Side-chain requirements of a minibinder against a CopG domain protein

The starting design is a largely helical minibinder of 79 residues, modelled against a ribbon-helix-helix CopG domain-containing protein from Allobranchiibius. It lays its first helix across the target, with support from its N-terminal loop and third helix. All structures and effects on binding described here are computed judgments from structure prediction, and none is measured.

Target sequence: MTTPASTQAAAEQTAVPRSPRGSNTHSSAAPAGTQRIATYWPHHELLPLARGAYVADLQRVPGSPDSFARWIGQAVRDYAHLTTDGRERAALEPVPGGEGKTLARPFNIPTDDVAAMHRAQRVDLEHNQVRSRSEFITRAIRAAIATARERAGGNLPEVKGRLPGPATRLGVPPA

Starting binder sequence: MSRSARVRLSREQILPLAKDEFRDVLVEEGLESDPDARESFKAFRDSLPDEISYDEFKRKMEEFFKKFLRRFRRRRRRR

This is the structural model for those sequences.
Amino acid sequence: MTTPASTQAAAEQTAVPRSPRGSNTHSSAAPAGTQRIATYWPHHELLPLARGAYVADLQRVPGSPDSFARWIGQAVRDYAHLTTDGRERAALEPVPGGEGKTLARPFNIPTDDVAAMHRAQRVDLEHNQVRSRSEFITRAIRAAIATARERAGGNLPEVKGRLPGPATRLGVPPA
Amino acid sequence: MSRSARVRLSREQILPLAKDEFRDVLVEEGLESDPDARESFKAFRDSLPDEISYDEFKRKMEEFFKKFLRRFRRRRRRR
Repeated sequence: MTTPASTQAAAEQTAVPRSPRGSNTHSSAAPAGTQRIATYWPHHELLPLARGAYVADLQRVPGSPDSFARWIGQAVRDYAHLTTDGRERAALEPVPGGEGKTLARPFNIPTDDVAAMHRAQRVDLEHNQVRSRSEFITRAIRAAIATARERAGGNLPEVKGRLPGPATRLGVPPA
Repeated sequence: MSRSARVRLSREQILPLAKDEFRDVLVEEGLESDPDARESFKAFRDSLPDEISYDEFKRKMEEFFKKFLRRFRRRRRRR
């Protein structure tokens, strides 16, 4: 059934605010099987790298996630599947230098991926490693960026506009 | 009681955990720019002890957010 995806696709055009009631655009509840999770970006310049990594994977890896939210979810799941020591030692994309604003960006992330994170956070805590959700997600994303960069031969595409989705994987240019 | 529930948290460890929980609530309720909401959280954060078990921290967060949501949802309905 594509109804939740169709509703979500319409919601993706929410850059146009609705009424002056102070409400944002007409947003729906998170699609079935997902949770709305704020992702914490300690430097907003990390977000362009994550977007580039998503595009690089979409173009090169069969079966890779075909939406940015699902790419984030996969990054979280992969990181959560490491051991506590593996998470501590994971190769992470360097955080871009300089001072930057911290941004919270909500994404609808698959519930199973969020559950994997919560289980991994509990395991980390049992080993006296306290990682907030924001730190966990950021490190997961940095690990996924590093992997995508290595897979792409060291360079990630720069993505300035709308991210590609499933149509791009089928060879249809993004609208 | 799980092993992680008894882990002792310092204030330095509490702040990032509490901030994430609060951000989730702010985003869900559309209160990201509301100064009263932020002041309420600051007061709660400042009320936490210097050291607390993970389980007790979770209970205090749940109690805070129950009262917080009741207050801010009632305020919206008074329109």

At one end of the interface, binder Ser4, Val7 and Tyr54 gather around target Leu125, while binder Gln13 and Leu17 cover target Val130. The middle is polar: binder Asp20 hydrogen bonds to the target segment from Ser132 to Ser134, and binder Asp24 forms a salt bridge with target Arg133. Farther along, binder Arg23 and Val27 rest on the target's strands at Tyr40 and Pro106, respectively.

The first variant combines Gln13Tyr, Asp20His and Tyr54Ile in the binder and is computed to be unfavorable relative to the start. It cannot be placed reliably on the target, so its contacts are unknown. Histidine probably cannot reproduce the hydrogen bonds of the compact Asp20 carboxylate, but the side chains facing target Val130 and Leu125 change too, and no single substitution can be blamed.

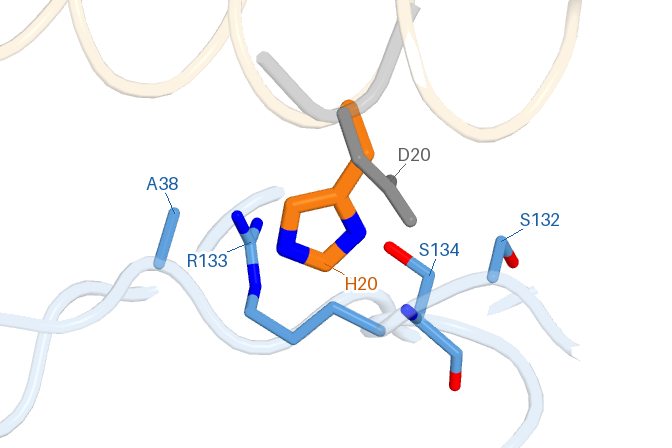
Asp20His, laid onto the earlier pose near target Ser132, Arg133 and Ser134, with the old side chain in gray, the new one in orange and target residues in blue. The close-ups each come from a single predicted structure, whose polar contacts are dashed; the description keeps to bonds found in a majority of the models.

Ser4Ala, in the binder's N-terminal loop, is predicted to be helpful and becomes the running best. Alanine lies against target Leu125 and Glu126, just as serine does. Since the partners are unchanged, a plausible reading is that a methyl group suits the neighboring leucine better than a hydroxyl that makes no hydrogen bond to the target.

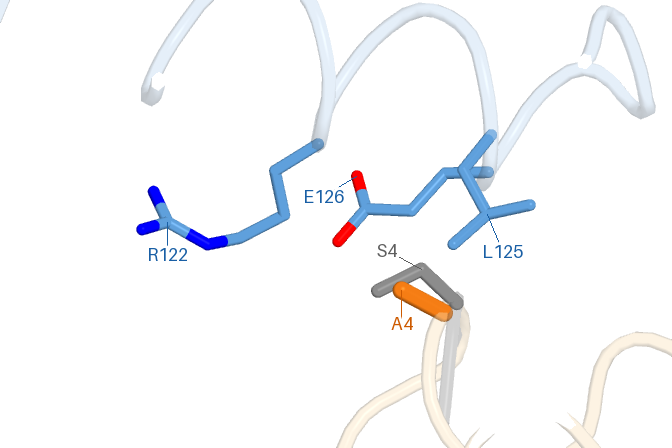
Ser4Ala beside target Arg122, Leu125 and Glu126.

At the same position, Ala4His is expected to reduce affinity sharply. The fit against target Leu125 and Glu126 gives way to an uncertain placement of the whole binder. Taken together, serine, alanine and histidine suggest a site with room for only a small side chain, and alanine stays.

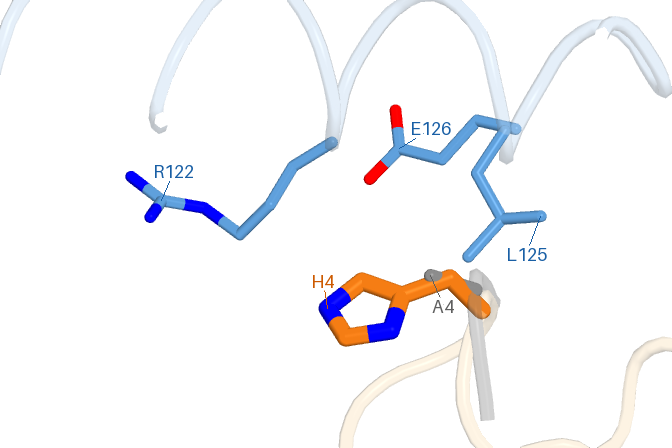
Ala4His with target Arg122, Leu125 and Glu126.

Pairing Leu17Glu with Asp20Met in the first helix is predicted to be very harmful, and no dependable pose emerges. In the running best, binder Leu17 lies on target Val130 and Ser132, while Asp20 bonds to both serines and the nearby backbone. The pair puts a charge on a partly nonpolar surface and removes a carboxylate from a polar one, and either could account for the loss.

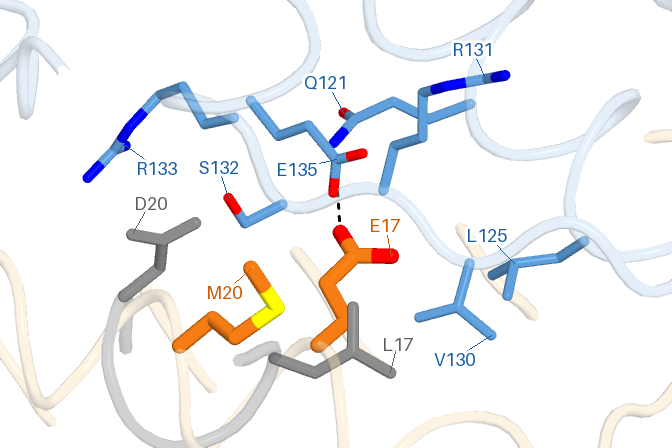
Leu17Glu and Asp20Met near target Leu125 and the stretch from Val130 to Arg133.

The loop substitution Val7Ala is computed to be unfavorable. Valine leans on target Leu125, whereas alanine only grazes target Asn128 in a shifted pose. The two lost methyl groups probably help seat this end of the binder, and valine is retained.

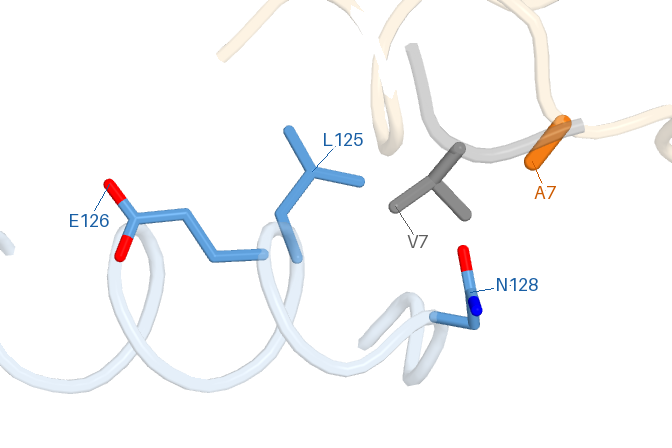
Val7Ala near target Leu125, Glu126 and Asn128.

A variant carrying Pro16Leu, Glu62Lys and Arg74Ala is expected to enhance affinity greatly, and all three enter the running best. Binder Pro16 only brushes target Ser132, and none of the new side chains holds a steady target contact. The pose moves, however: binder Arg23 gains a hydrogen bond to target Ser134 and Asp24 a backbone hydrogen bond to target Tyr40, while Asp20 settles against target Ser132 and gives up two bonds to the target backbone. Removing a proline may let the first helix adopt a better shape, but that effect is not separated from the two changes in the third helix.

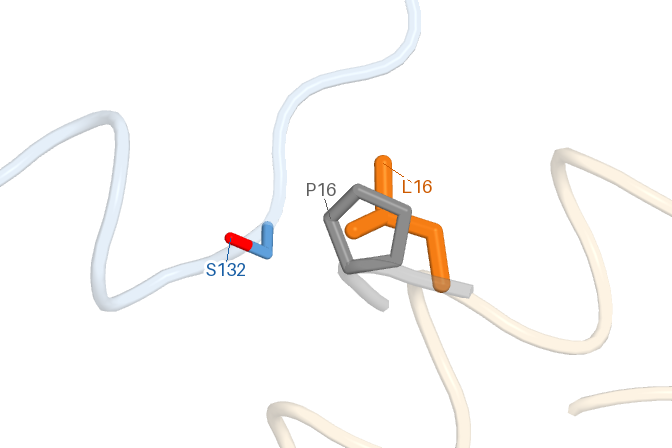
Pro16Leu beside target Ser132.

Together, Met1Leu, Leu9Ile and Arg76Leu are computed to be strongly unfavorable. Binder position 1 has no lasting contact either way, position 9 trades a faint touch on target Val130 for one on Leu125, and position 76 loses its contact with target His26. The binder shifts, and its Asp20 loses the hydrogen bond to target Ser134, which suggests that peripheral changes can disturb the polar center.

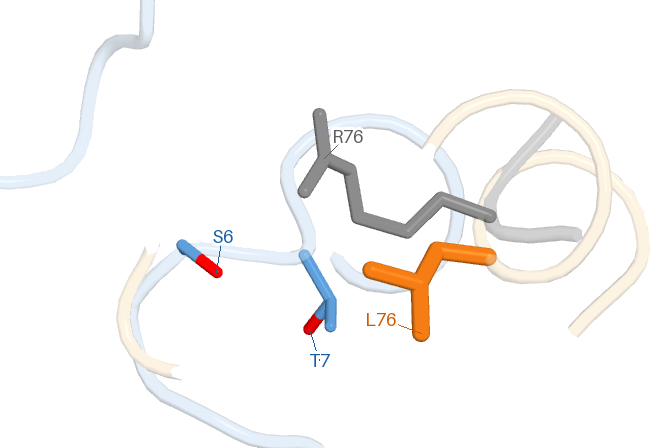
Arg76Leu near target Ser6 and Thr7, with the old binder laid onto the new pose.

Glu29Asn with Glu32Met is predicted to be harmless but brings no clear gain, so neither is kept. Binder Glu29 loses a marginal contact with target His26 and Ser27, and position 32 has no stable partner before or after. Both charges appear to matter little to the interface.

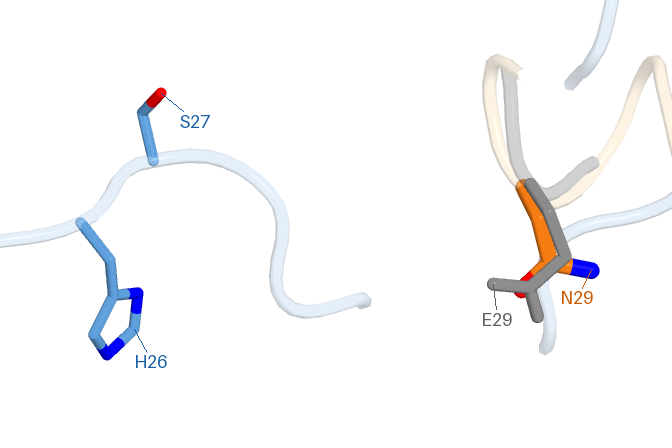
Glu29Asn near target His26 and Ser27.

The combination of Leu17Val and Glu28Asp is expected to reduce affinity severely and leaves the binder's placement unresolved. In the running best, binder Glu28 lies along target Arg36, Ile37 and Ala38, hydrogen bonds to that strand and forms a salt bridge with target Arg133. Aspartate keeps the charge but may be too short to span these partners. Valine likewise has less reach than leucine toward target Val130 and is less suited to a helix, so either change may contribute.

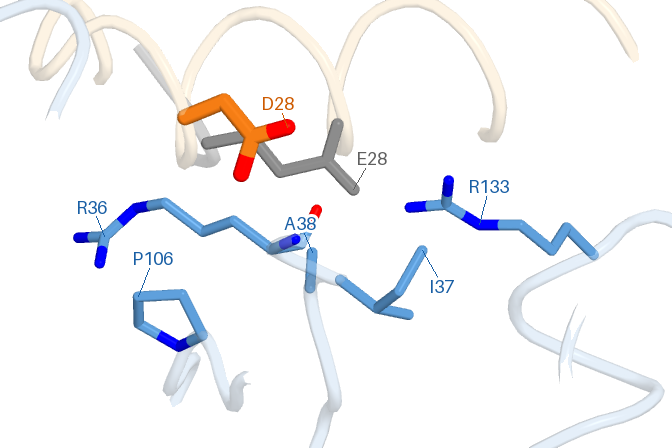
Glu28Asp, laid onto the earlier pose, with target Arg36, Ile37, Ala38, Pro106 and Arg133.

Glu28Ala with Glu29Lys is also predicted to be very harmful. Binder Ala28 keeps none of the glutamate's contacts, and Lys29 finds no steady partner. In the shifted pose, binder Asp20 regains bonds to the target backbone, but Asp24 loses its backbone bond to target Tyr40 and its packing against Arg133, and Val27 leaves target Ala104. Because position 29 tolerates asparagine, the loss of Glu28 is the likelier cause, although an effect of lysine is not excluded.

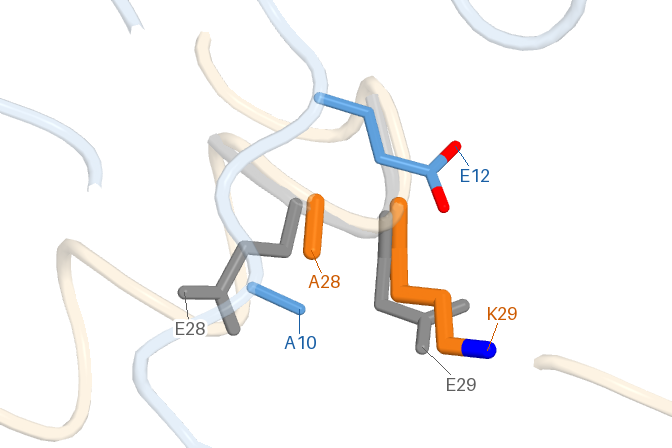
Glu28Ala and Glu29Lys near target Ala10 and Glu12, with the old binder laid onto the new pose.

In the third helix, Tyr54Arg alone is computed to be highly unfavorable. The tyrosine rests against target Leu125, while the arginine variant has no trustworthy pose. A flexible, charged side chain is probably a poor replacement for an aromatic ring in this nonpolar cluster.

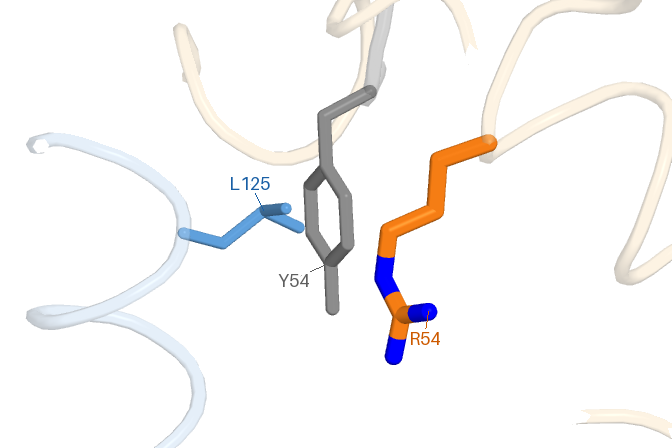
Tyr54Arg beside target Leu125.

Changing the middle of the first helix with Asp20Glu, Arg23Gln and Asp24Tyr is expected to reduce affinity substantially, again without a credible pose. The original three residues share hydrogen bonds to target Tyr40, Ser132 and Ser134 and a salt bridge to Arg133. A longer acid, a shorter neutral side chain and a bulky ring probably upset the spacing of this network, though their separate effects are unknown.

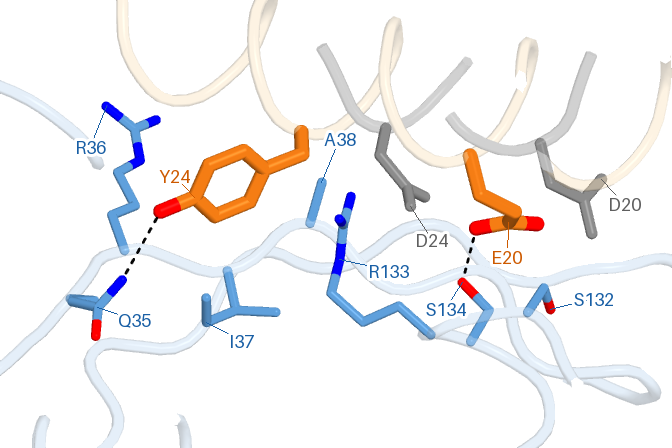
Asp20Glu and Asp24Tyr near target Gln35 to Ala38 and Ser132 to Ser134.

Met1Ile with Leu9Pro is predicted to be markedly harmful. Binder position 1 still has no steady partner, position 9 loses its light touch on target Val130, and Asp20 no longer bonds to target Ser134. These small changes hardly explain so large an effect. Proline may distort the binder's short strand, since it restricts the backbone and lacks an amide hydrogen.

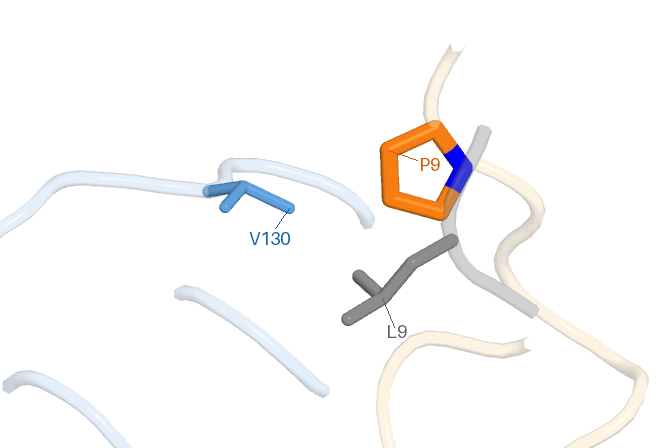
Leu9Pro beside target Val130.

The pair Asp24Asn and Arg71Ala is computed to be favorable and is carried forward. Binder Asn24 gives up the salt bridge to target Arg133 but still lies against it and Ala38, keeps the bonds to Tyr40 and adds one to Ser134. Binder Asp20 recovers its bonds to the backbone of target Arg133 and Ser134 while losing that to Ser132. An amide can both donate and accept hydrogen bonds, which may suit a position flanked by two binder acids. Position 71 has no stable target contact, but an indirect contribution remains possible.

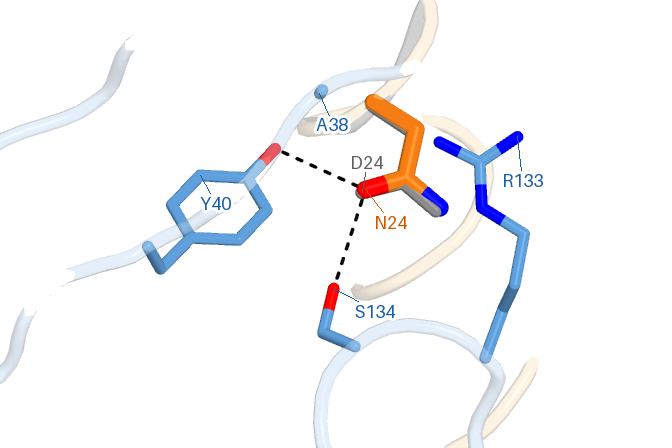
Asp24Asn among target Ala38, Tyr40, Arg133 and Ser134.

Glu21Ser, Arg38Gly and Glu56Ala together are expected to leave affinity about the same and are not adopted. None of the original binder side chains engages the target steadily, and although the pose shifts, the only new contact among them is a slight one between Ser21 and target Met1.

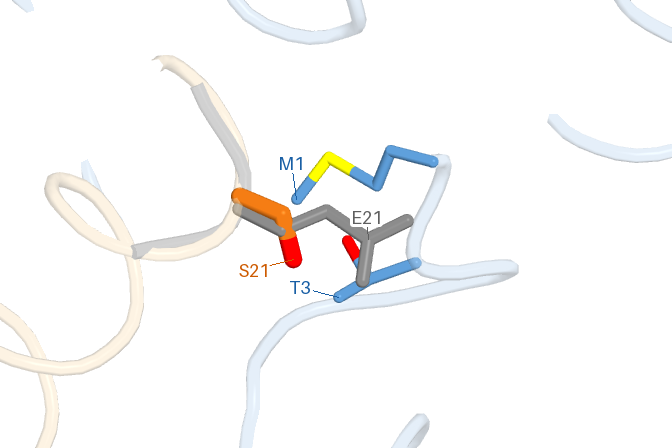
Glu21Ser near target Met1 and Thr3, with the old binder laid onto the new pose.

The best design overall carries Ser4Ala, Pro16Leu, Asp24Asn, Glu62Lys, Arg71Ala and Arg74Ala. Its interface is confidently modelled and is computed to be far more favorable than that of the start.

Final binder sequence: MSRAARVRLSREQILLLAKDEFRNVLVEEGLESDPDARESFKAFRDSLPDEISYDEFKRKMKEFFKKFLRAFRARRRRR

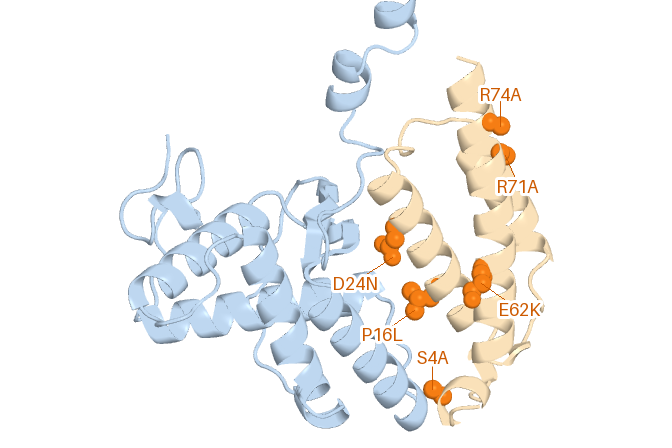
The final complex, with the target in pale blue, the binder in pale orange and side chains that differ from the start as orange spheres.

Against this target, the predictions favor a binder that joins nonpolar packing to a closely spaced polar network. Around target Leu125, they prefer a small alanine at binder position 4, valine at 7 and tyrosine at 54, with Gln13 and Leu17 covering target Val130. Along the first helix, they favor Asp20 against target Ser132 to Ser134, Arg23 and Asn24 at target Tyr40, Val27 on the target's strands, and a full-length glutamate at 28 linking target Arg36 to Ala38 with Arg133. Leucine in place of proline at 16 accompanies the largest predicted gain, although this preference, like several others, rests on grouped substitutions. The changes to avoid are bulk at position 4, a shorter side chain at 7, arginine at 54 and, less certainly, altered reach or polarity at 17, 20 and 28 or replacement of Leu9.